Side-chain replacements in a minibinder against a Cryobacterium Hsp90 ATPase activator homologue

The target is the Activator of Hsp90 ATPase homologue 1/2-like C-terminal domain-containing protein from Cryobacterium.

Target sequence: MDVNSNLSPQRGRALGARSARSYTHGMERRQFSIEVAAPAAVVWSTMFDESTYRQWTSVFTPDSYFEGTWQPGTEIRFLGSSPEGAGSGMTGVFGVITDHRPYEFVAIEYQGQIVNDADDISSPEAQQLIGARESYTFVQNDGSTTVTIDVDTADNYDQILSELWPKGLAKLKELAEAAVARRQPDQP

Starting binder sequence: MSEKVREHFRSAKWAARFLSAEGQELMVRHLRRLAREQGLEKNPEAVEAIEFLARVAEEARRRQ

Structure prediction before any mutation:
């Protein structure tokens, strides 16, 4: 939200000017997808396991990680080191999990940002995030999974997100397919 | 410059705070293109945003 869930702190986030109604009018819903030669459970684990999560999300935000249980109705925080290099505090975004169906679907609605360990729900940048949605859909067909990302994006970030998401998904694919290759000698 | 265009240059601070070095470099490229397209190459607000983010991206790349 994250206006842009791919702009979460682990995935980067917005500095936008406040606009009274741009939130509802200036947001585009974007969709990115990739086919991964791995079962949905492997792709899911690769996406959300801490070590591989850091790897594929580093395309967006260095040292990214999350805090939360992924249970619907609960808060989740996406955190990372500030790239400005002045990092005693964590930078990020936070939101609420709105749906969580393991191996199938995850949805988040963003509620604010985090700047130097402090929650920010009042700045123009934070206000732009409130209500933005991000979801990940996993559909398995035989031994492959299509991962689809749906995100609300603001105009001023749309170009960058359209370039970064394919790179992040390509890294996710690489990691998940490598995980399958390591397992194939022992299992079908 | 229009408010819509100004929002892009204001995103330099966000990019510095949240994006990887690669993302910051992409944003610098985008903002320079936008400045050329909009005739803002000498506009103080645009110049300041671009130069700020370019320095941040350069620093971030060195740390990696």
């Amino acid at each position: 939200m994250d206006v842009n869930s791919n702009l979460s702190p682990q995935r980067g986030r917005a500095l936008g000017a406040r606009s009274a109604r741009s939130y509802t009018h200036g947001m585009e819903r974007r969709q990115f997808s990739i086919e991964v030669a791995a079962p949905a459970a492997v792709v899911w684990s690769t996406m959300f396991d801490e070590s591989t999560y850091r790897q594929w999300t580093s395309v967006f935000t260095p040292d990214s990680y999350f805090e939360g249980t992924w249970q619907p109705g609960t808060e989740i925080r996406f955190l990372g080191s500030s790239p400005e290099g002045a990092g005693s505090g964590m930078t990020g975004v936070f939101g609420v999990i709105t749906d969580h169906r393991p191996y199938e679907f995850v949805a988040i609605e963003y509620q604010g940002q985090i700047v130097n360990d402090a929650d920010d729900i009042s700045s123009p940048e934070a206000q732009q995030l409130i209500g933005a949605r991000e979801s990940y859909t996993f559909v398995q067909n035989d031994g492959s999974t299509t991962v689809t990302i749906d995100v609300d994006t603001a105009d001023n970030y749309d170009q960058i997100l359209s370039e970064l998401w394919p790179k992040g998904l390509a890294k996710l694919k690489e990691l998940a397919e490598a995980a399958v290759a390591r397992r194939q000698p022992d299992q079908p | 410059m229009s408010e819509k265009v100004r929002e892009h240059f204001r995103s330099a601070k966000w990019a510095a705070r949240f994006l990887s070095a690669e993302g910051q470099e992409l944003m610098v490229r985008h903002l320079r293109r936008l400045a050329r397209e909009q005739g803002l190459e000498k506009n103080p607000e645009a110049v300041e945003a671009i130069e700020f983010l370019a320095r941040v991206a350069e620093e971030a790349r060195r740390r990696q």

Nothing was measured at the bench; all structures and outcomes here are computed predictions.

With L19→W/M27→W engineered into the starting binder, the target was predicted to find it a looser partner. The binder's loop residue L19 had only grazed the target, whereas W19 lay against target F60, I160, L161 and L164. In helix 2, W27 kept methionine's contact with target I160 and added Y157. However, the binder shifted and its R63 lost a hydrogen bond to the target's P83 backbone, so two tryptophans may have been too bulky together.

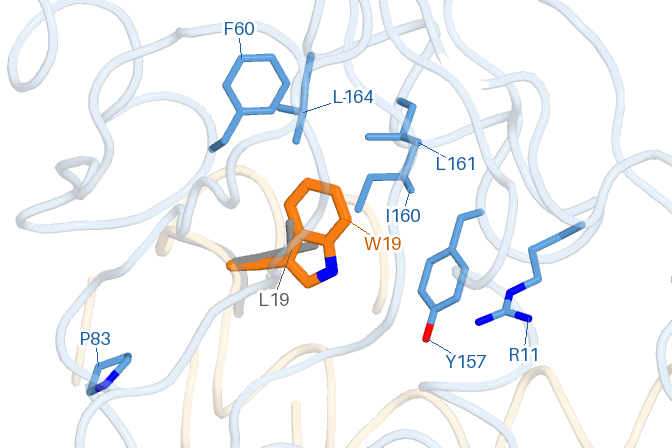
L19→W near target F60, I160, L161 and L164, with the old side chain gray, the new one orange and target residues blue. The close-ups each come from a single predicted structure, whose polar contacts are dashed; a bond that most other predictions lack is treated as absent in the text.

With S20→T/E59→R, predicted binding stayed about where it was. Like serine, the binder's T20 hydrogen-bonded to the backbones of target V59 and F60, and it also touched T61 and P62. Threonine keeps a small hydroxyl-bearing side chain, which probably explains the tolerance. Binder position 59, in helix 3, had no lasting target contact either way. The starting design was kept.

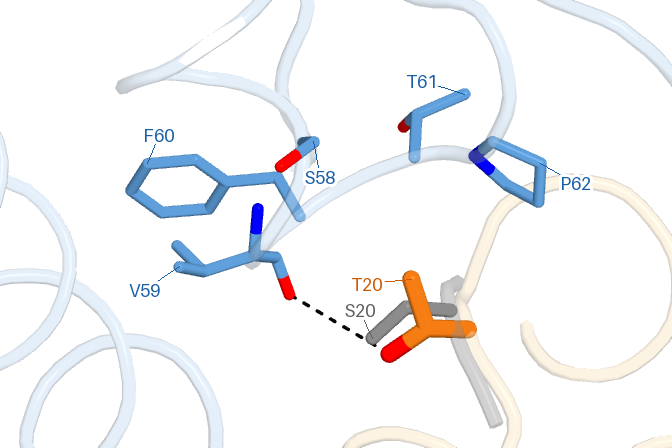
S20→T beside target V59, F60, T61 and P62.

Against the starting design, the K4→R/F18→N variant won on predicted affinity. In helix 1, R4 kept lysine's salt bridge to target D155. Binder F18 had rested on target T91 and G92; N18 instead hydrogen-bonded to T91, while retaining the backbone bond to T61. The binder shifted, its H8 reaching target D155 and its R17 backbone bonding to S82. An amide plausibly suits the threonine hydroxyl, though neither replacement can be credited alone. This became the best design so far.

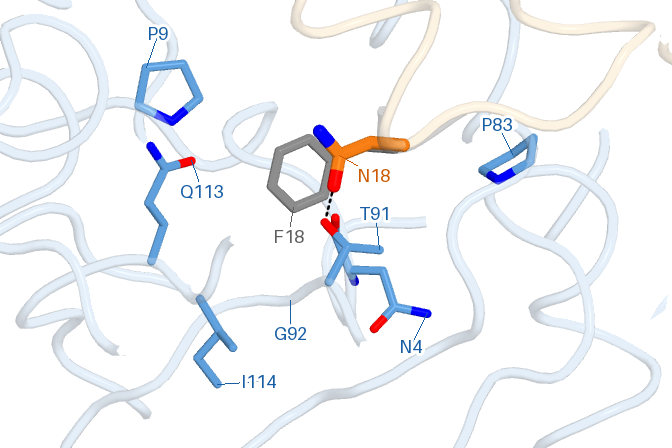
F18→N near target P83, T91, G92 and Q113.

The E22→I/R29→S variant's modelled grip on the target was far looser than before. The binder's E22, in helix 2, had formed a salt bridge with target K167, which isoleucine cannot do. The binder adopted a different pose, with I22 against target G73 and T98. Binder position 29 made no consistent contact before or after, so the lost charge pair is the likelier cause.

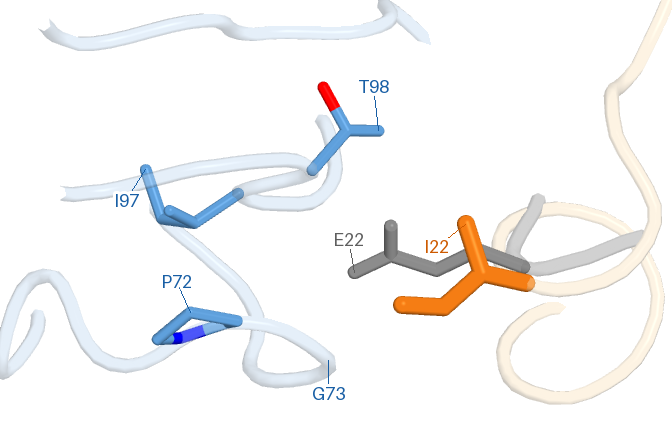
E22→I near target G73 and T98, with the old binder laid onto the new pose.

With E7→V/E22→R, the binder was expected to bind far less tightly, and it could not be placed reliably. Its E7, in helix 1, had touched target T24 and N156. Arginine at binder position 22 would put a positive charge opposite target K167, and valine is a poor helix former, so either could have contributed.

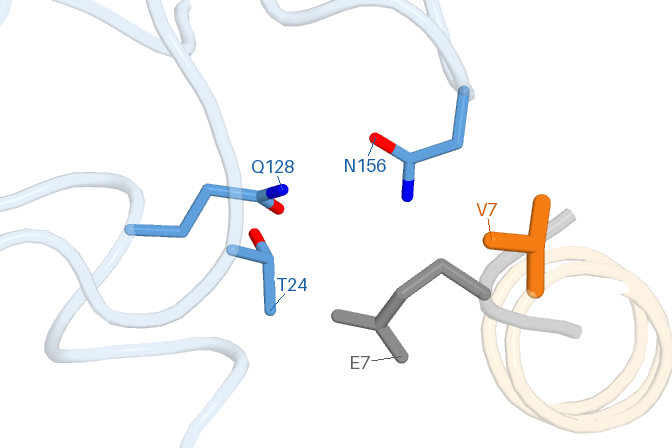
E7→V near target T24 and N156, with the variant laid onto the earlier design's pose.

S20→K/H30→Q rendered the binder much less potent at binding the target in the prediction, again leaving its position uncertain. Binder S20 had tied the loop to the backbone of target V59 and F60, while H30 in helix 2 lay against target Q159. Lysine cannot reproduce serine's short hydrogen-bonding reach, but this pair did not separate the two effects.

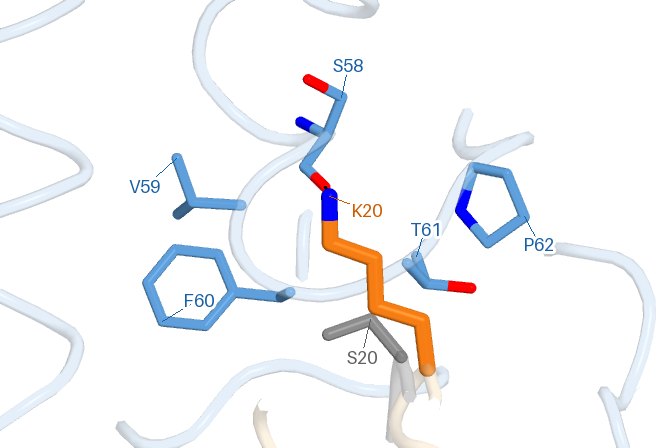
S20→K beside target S58, V59 and F60.

With M27→F built in, the target was predicted to find the binder a tighter partner. F27 sat against target I160, as methionine had, but the binder's W14 and L19 now joined it there, and R4 nestled against target D155. The rigid ring probably organized a hydrophobic cluster around I160. This became the best design so far, carrying R4, N18 and F27.

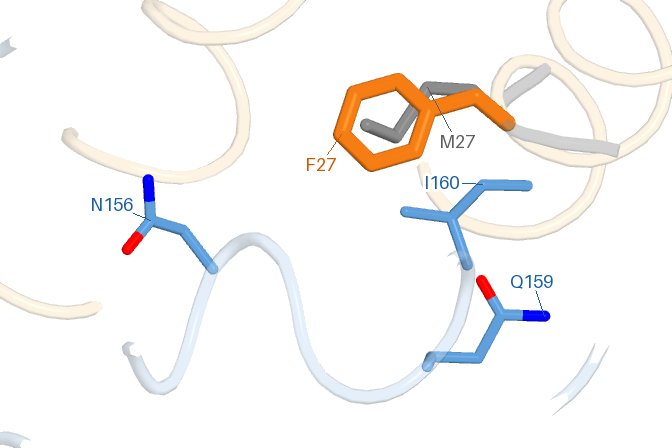
M27→F beside target N156, Q159 and I160.

With F27→N, predicted binding went down sharply. N27 still touched target I160, but the binder shifted. Despite some new contacts elsewhere, its H8 lost a hydrogen bond to target D155, and its E7 left N156. A small polar amide is presumably a poor cover for isoleucine, even when it makes contact.

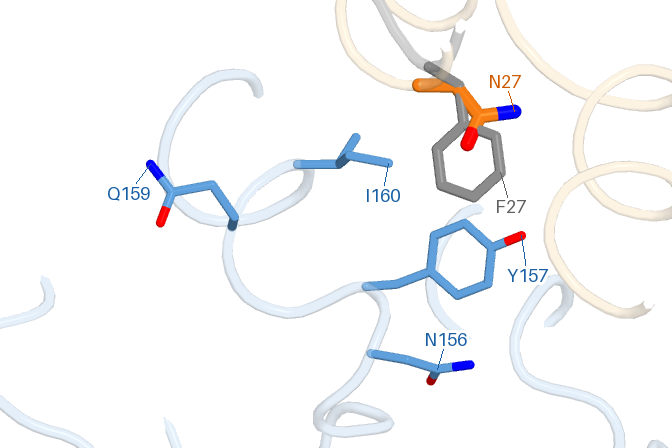
F27→N beside target Y157, Q159 and I160.

Against the best design so far, the R17→Q/L26→F variant lost heavily on predicted affinity, and no dependable binding arrangement emerged. The binder's R17, in helix 1, had lain along target V115, formed a salt bridge with E125 and bonded through its backbone to S82. Binder L26, in helix 2, had touched target I160 and E163. Glutamine gives up the charge and phenylalanine may crowd that surface; either might be responsible.

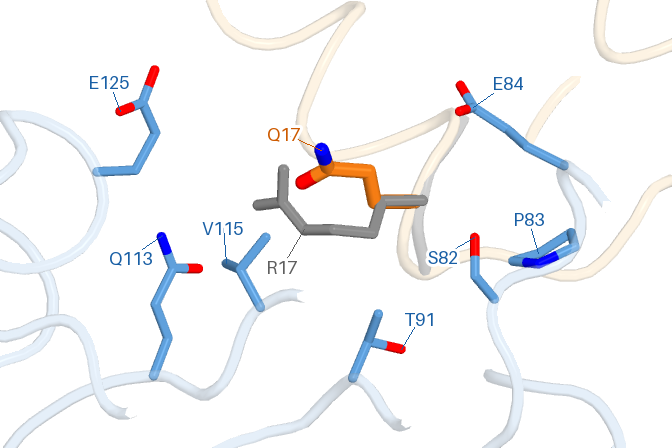
R17→Q near target S82, V115 and E125.

The A16→V/Q24→R variant's computed grip was much looser than before. In helix 1, V16 still touched target E84 but lacked alanine's backbone hydrogen bond to it. In helix 2, R24 leaned on target P83, which glutamine had only brushed. The binder also lost its bonds from R17 to target S82 and from N18 to T91, suggesting that added bulk disturbed this closely fitted stretch.

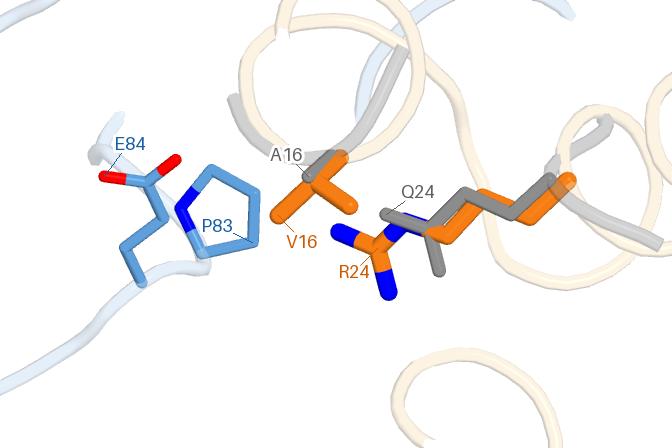
A16→V/Q24→R beside target P83 and E84.

With R29→K/Q64→E, the binder was expected to bind about as tightly. Neither position, one in helix 2 and the other at the binder's C-terminus, engaged the target consistently before or after, which probably explains the indifference. Neither replacement was carried forward.

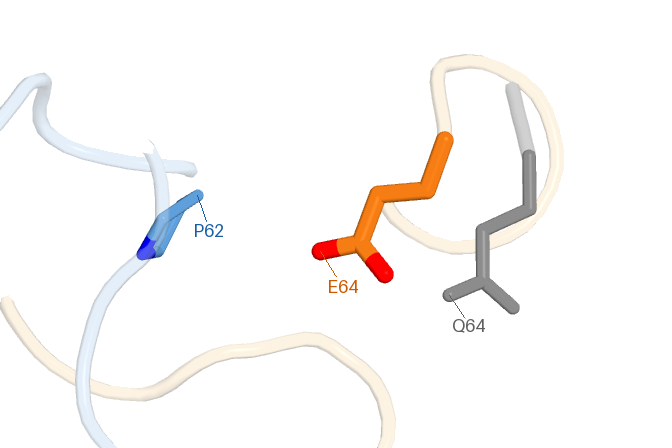
Q64→E with target P62.

S11→Q rendered the binder far less potent in predicted binding, with no trustworthy placement on the target. The binder's S11, in helix 1, had hydrogen-bonded to target N156. Glutamine can form hydrogen bonds too, so its greater length was probably the problem at a spot where serine already reached its partner.

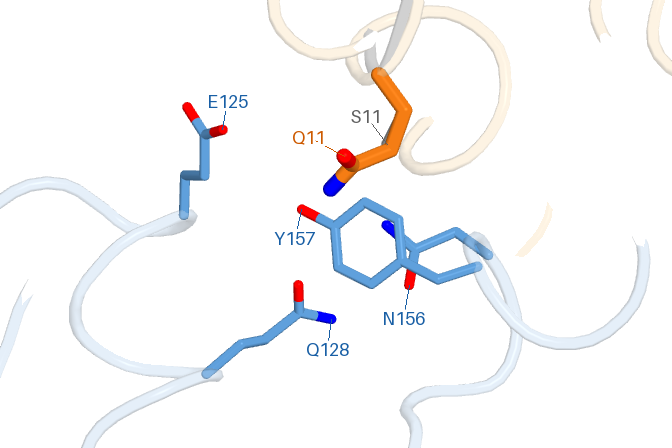
S11→Q near target N156 and Y157, with the variant laid onto the earlier design's pose.

With H8→T introduced, the target was predicted to find the binder a much looser partner. Histidine in helix 1 had hydrogen-bonded to target D155 and rested against both D155 and N156. Threonine, apparently too short, only skimmed N156. The binder's W14 and L19 also came off target I160, so the loss spread beyond the replaced residue.

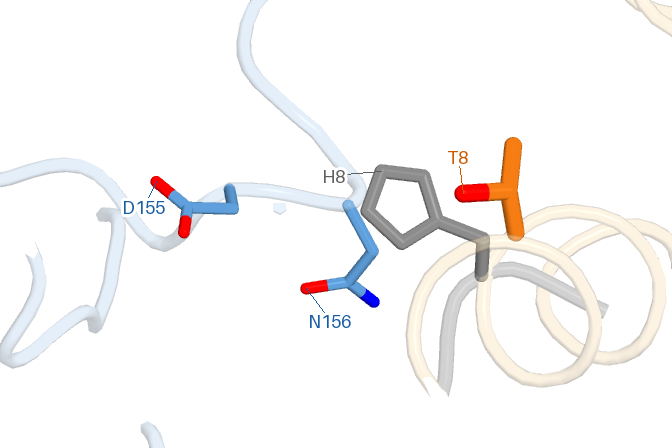
H8→T beside target D155 and N156.

With E7→L/W14→V, modelled binding dropped steeply. The binder's W14, in helix 1, had spanned target E125, Y157 and I160, whereas valine scarcely reached Y157. The binder shifted, its L7 meeting target E125 and Q128 instead of N156, and its R17 losing the bonds to S82 and E125. Removing the broad indole ring is a plausible cause, although L7 may share the blame.

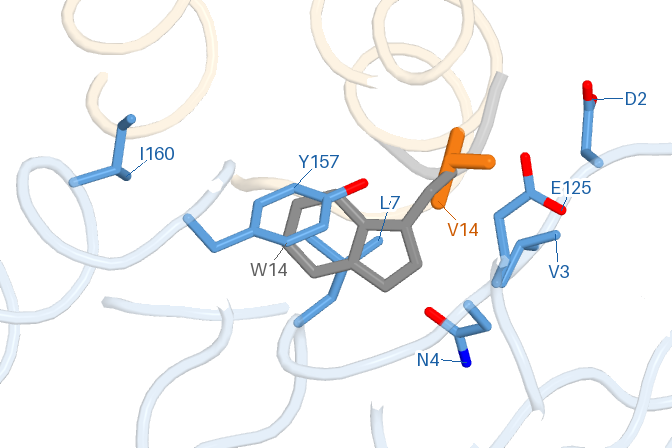
W14→V near target E125, Y157 and I160.

Against the best design so far, the W14→D/L26→Y variant lost by a wide margin on predicted affinity, and its location on the target was unresolved. Aspartate at binder position 14 would bring a negative charge near target E125 while uncovering Y157 and I160. Tyrosine would need more room than leucine against target I160 and E163. Their separate costs are unknown.

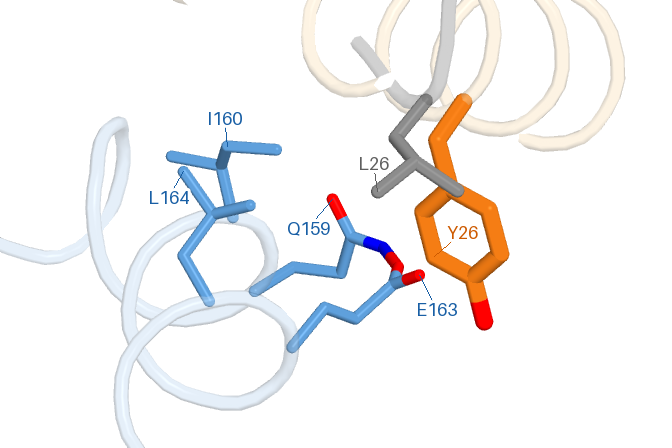
L26→Y near target I160 and E163, with the variant laid onto the earlier design's pose.

The E7→S/N18→F variant's predicted grip was looser than before. Binder S7 hardly reached target N156. The restored F18 kept its backbone bond to target T61 but traded the T91 hydrogen bond for nonpolar contact with T91 and G92. The binder's R17 also lost its salt bridge to target E125. This fits a preference for asparagine at 18, though the change at 7 confounds the comparison.

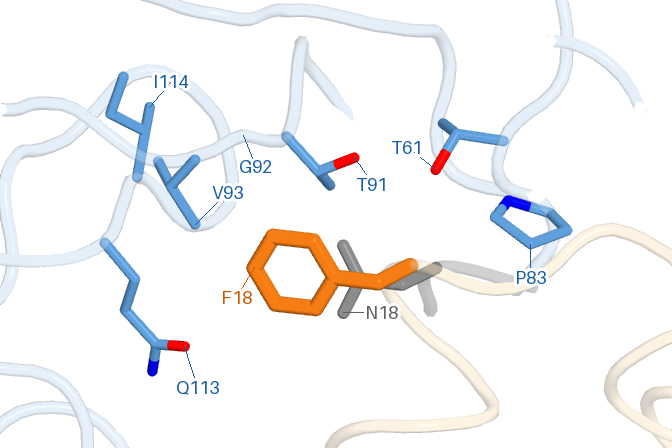
N18→F near target T61, T91 and G92.

With S20→K alone, the binder was expected to bind far less tightly. K20 retained the backbone bond to target F60, but bonded to the backbone of S58 instead of V59. The binder shifted, and its E22 lost the salt bridge to target K167. Lysine was thus damaging without H30→Q, and since threonine had been tolerated, this position probably needs a short hydroxyl side chain.

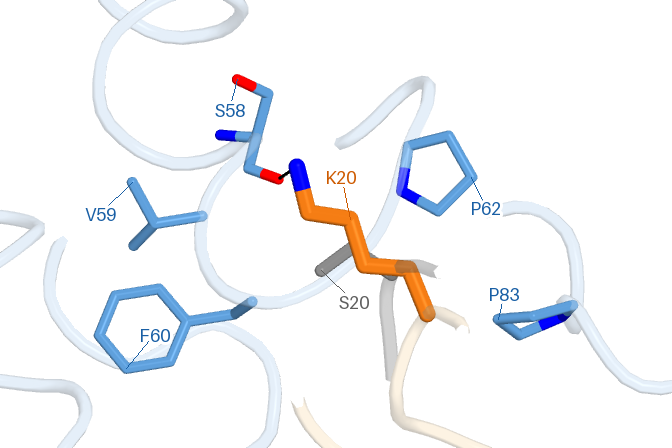
S20→K near target S58, V59, F60 and P62.

The best design overall carried K4→R/F18→N/M27→F. It was predicted to bind far better than the starting design, with a confidently modelled interface.

Final binder sequence: MSERVREHFRSAKWAARNLSAEGQELFVRHLRRLAREQGLEKNPEAVEAIEFLARVAEEARRRQ

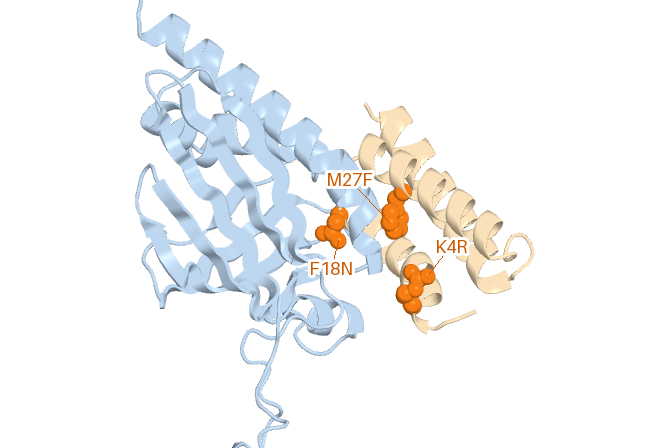
The whole final complex, with the target pale blue, the binder pale orange and side chains that differ from the start as orange spheres.

The predictions favor a hydrophobic cluster around target I160, supplied by binder W14, L19, L26 and F27. At 27, phenylalanine outdid methionine and asparagine. Around that cluster, they favor closely fitted polar residues: binder H8 against target D155 and N156, S11 at N156, and serine or threonine at 20 against the backbone of V59 and F60. These are among the clearest lessons, since positions 8, 11, 20 and 27 were each changed alone.

On the less certain evidence of paired replacements, the predictions also favor binder R4 opposite target D155, R17 opposite E125, E22 opposite K167, N18 at T91 and a small A16 beside E84. They disfavor long side chains at binder positions 11 and 20, threonine at 8, a small polar residue at 27, shrinking W14, aromatics at 26, tryptophans at both 19 and 27, and removing the charges at 17 or 22. Binder positions 29, 59 and 64 appeared tolerant of the replacements tried, but offered no predicted gain.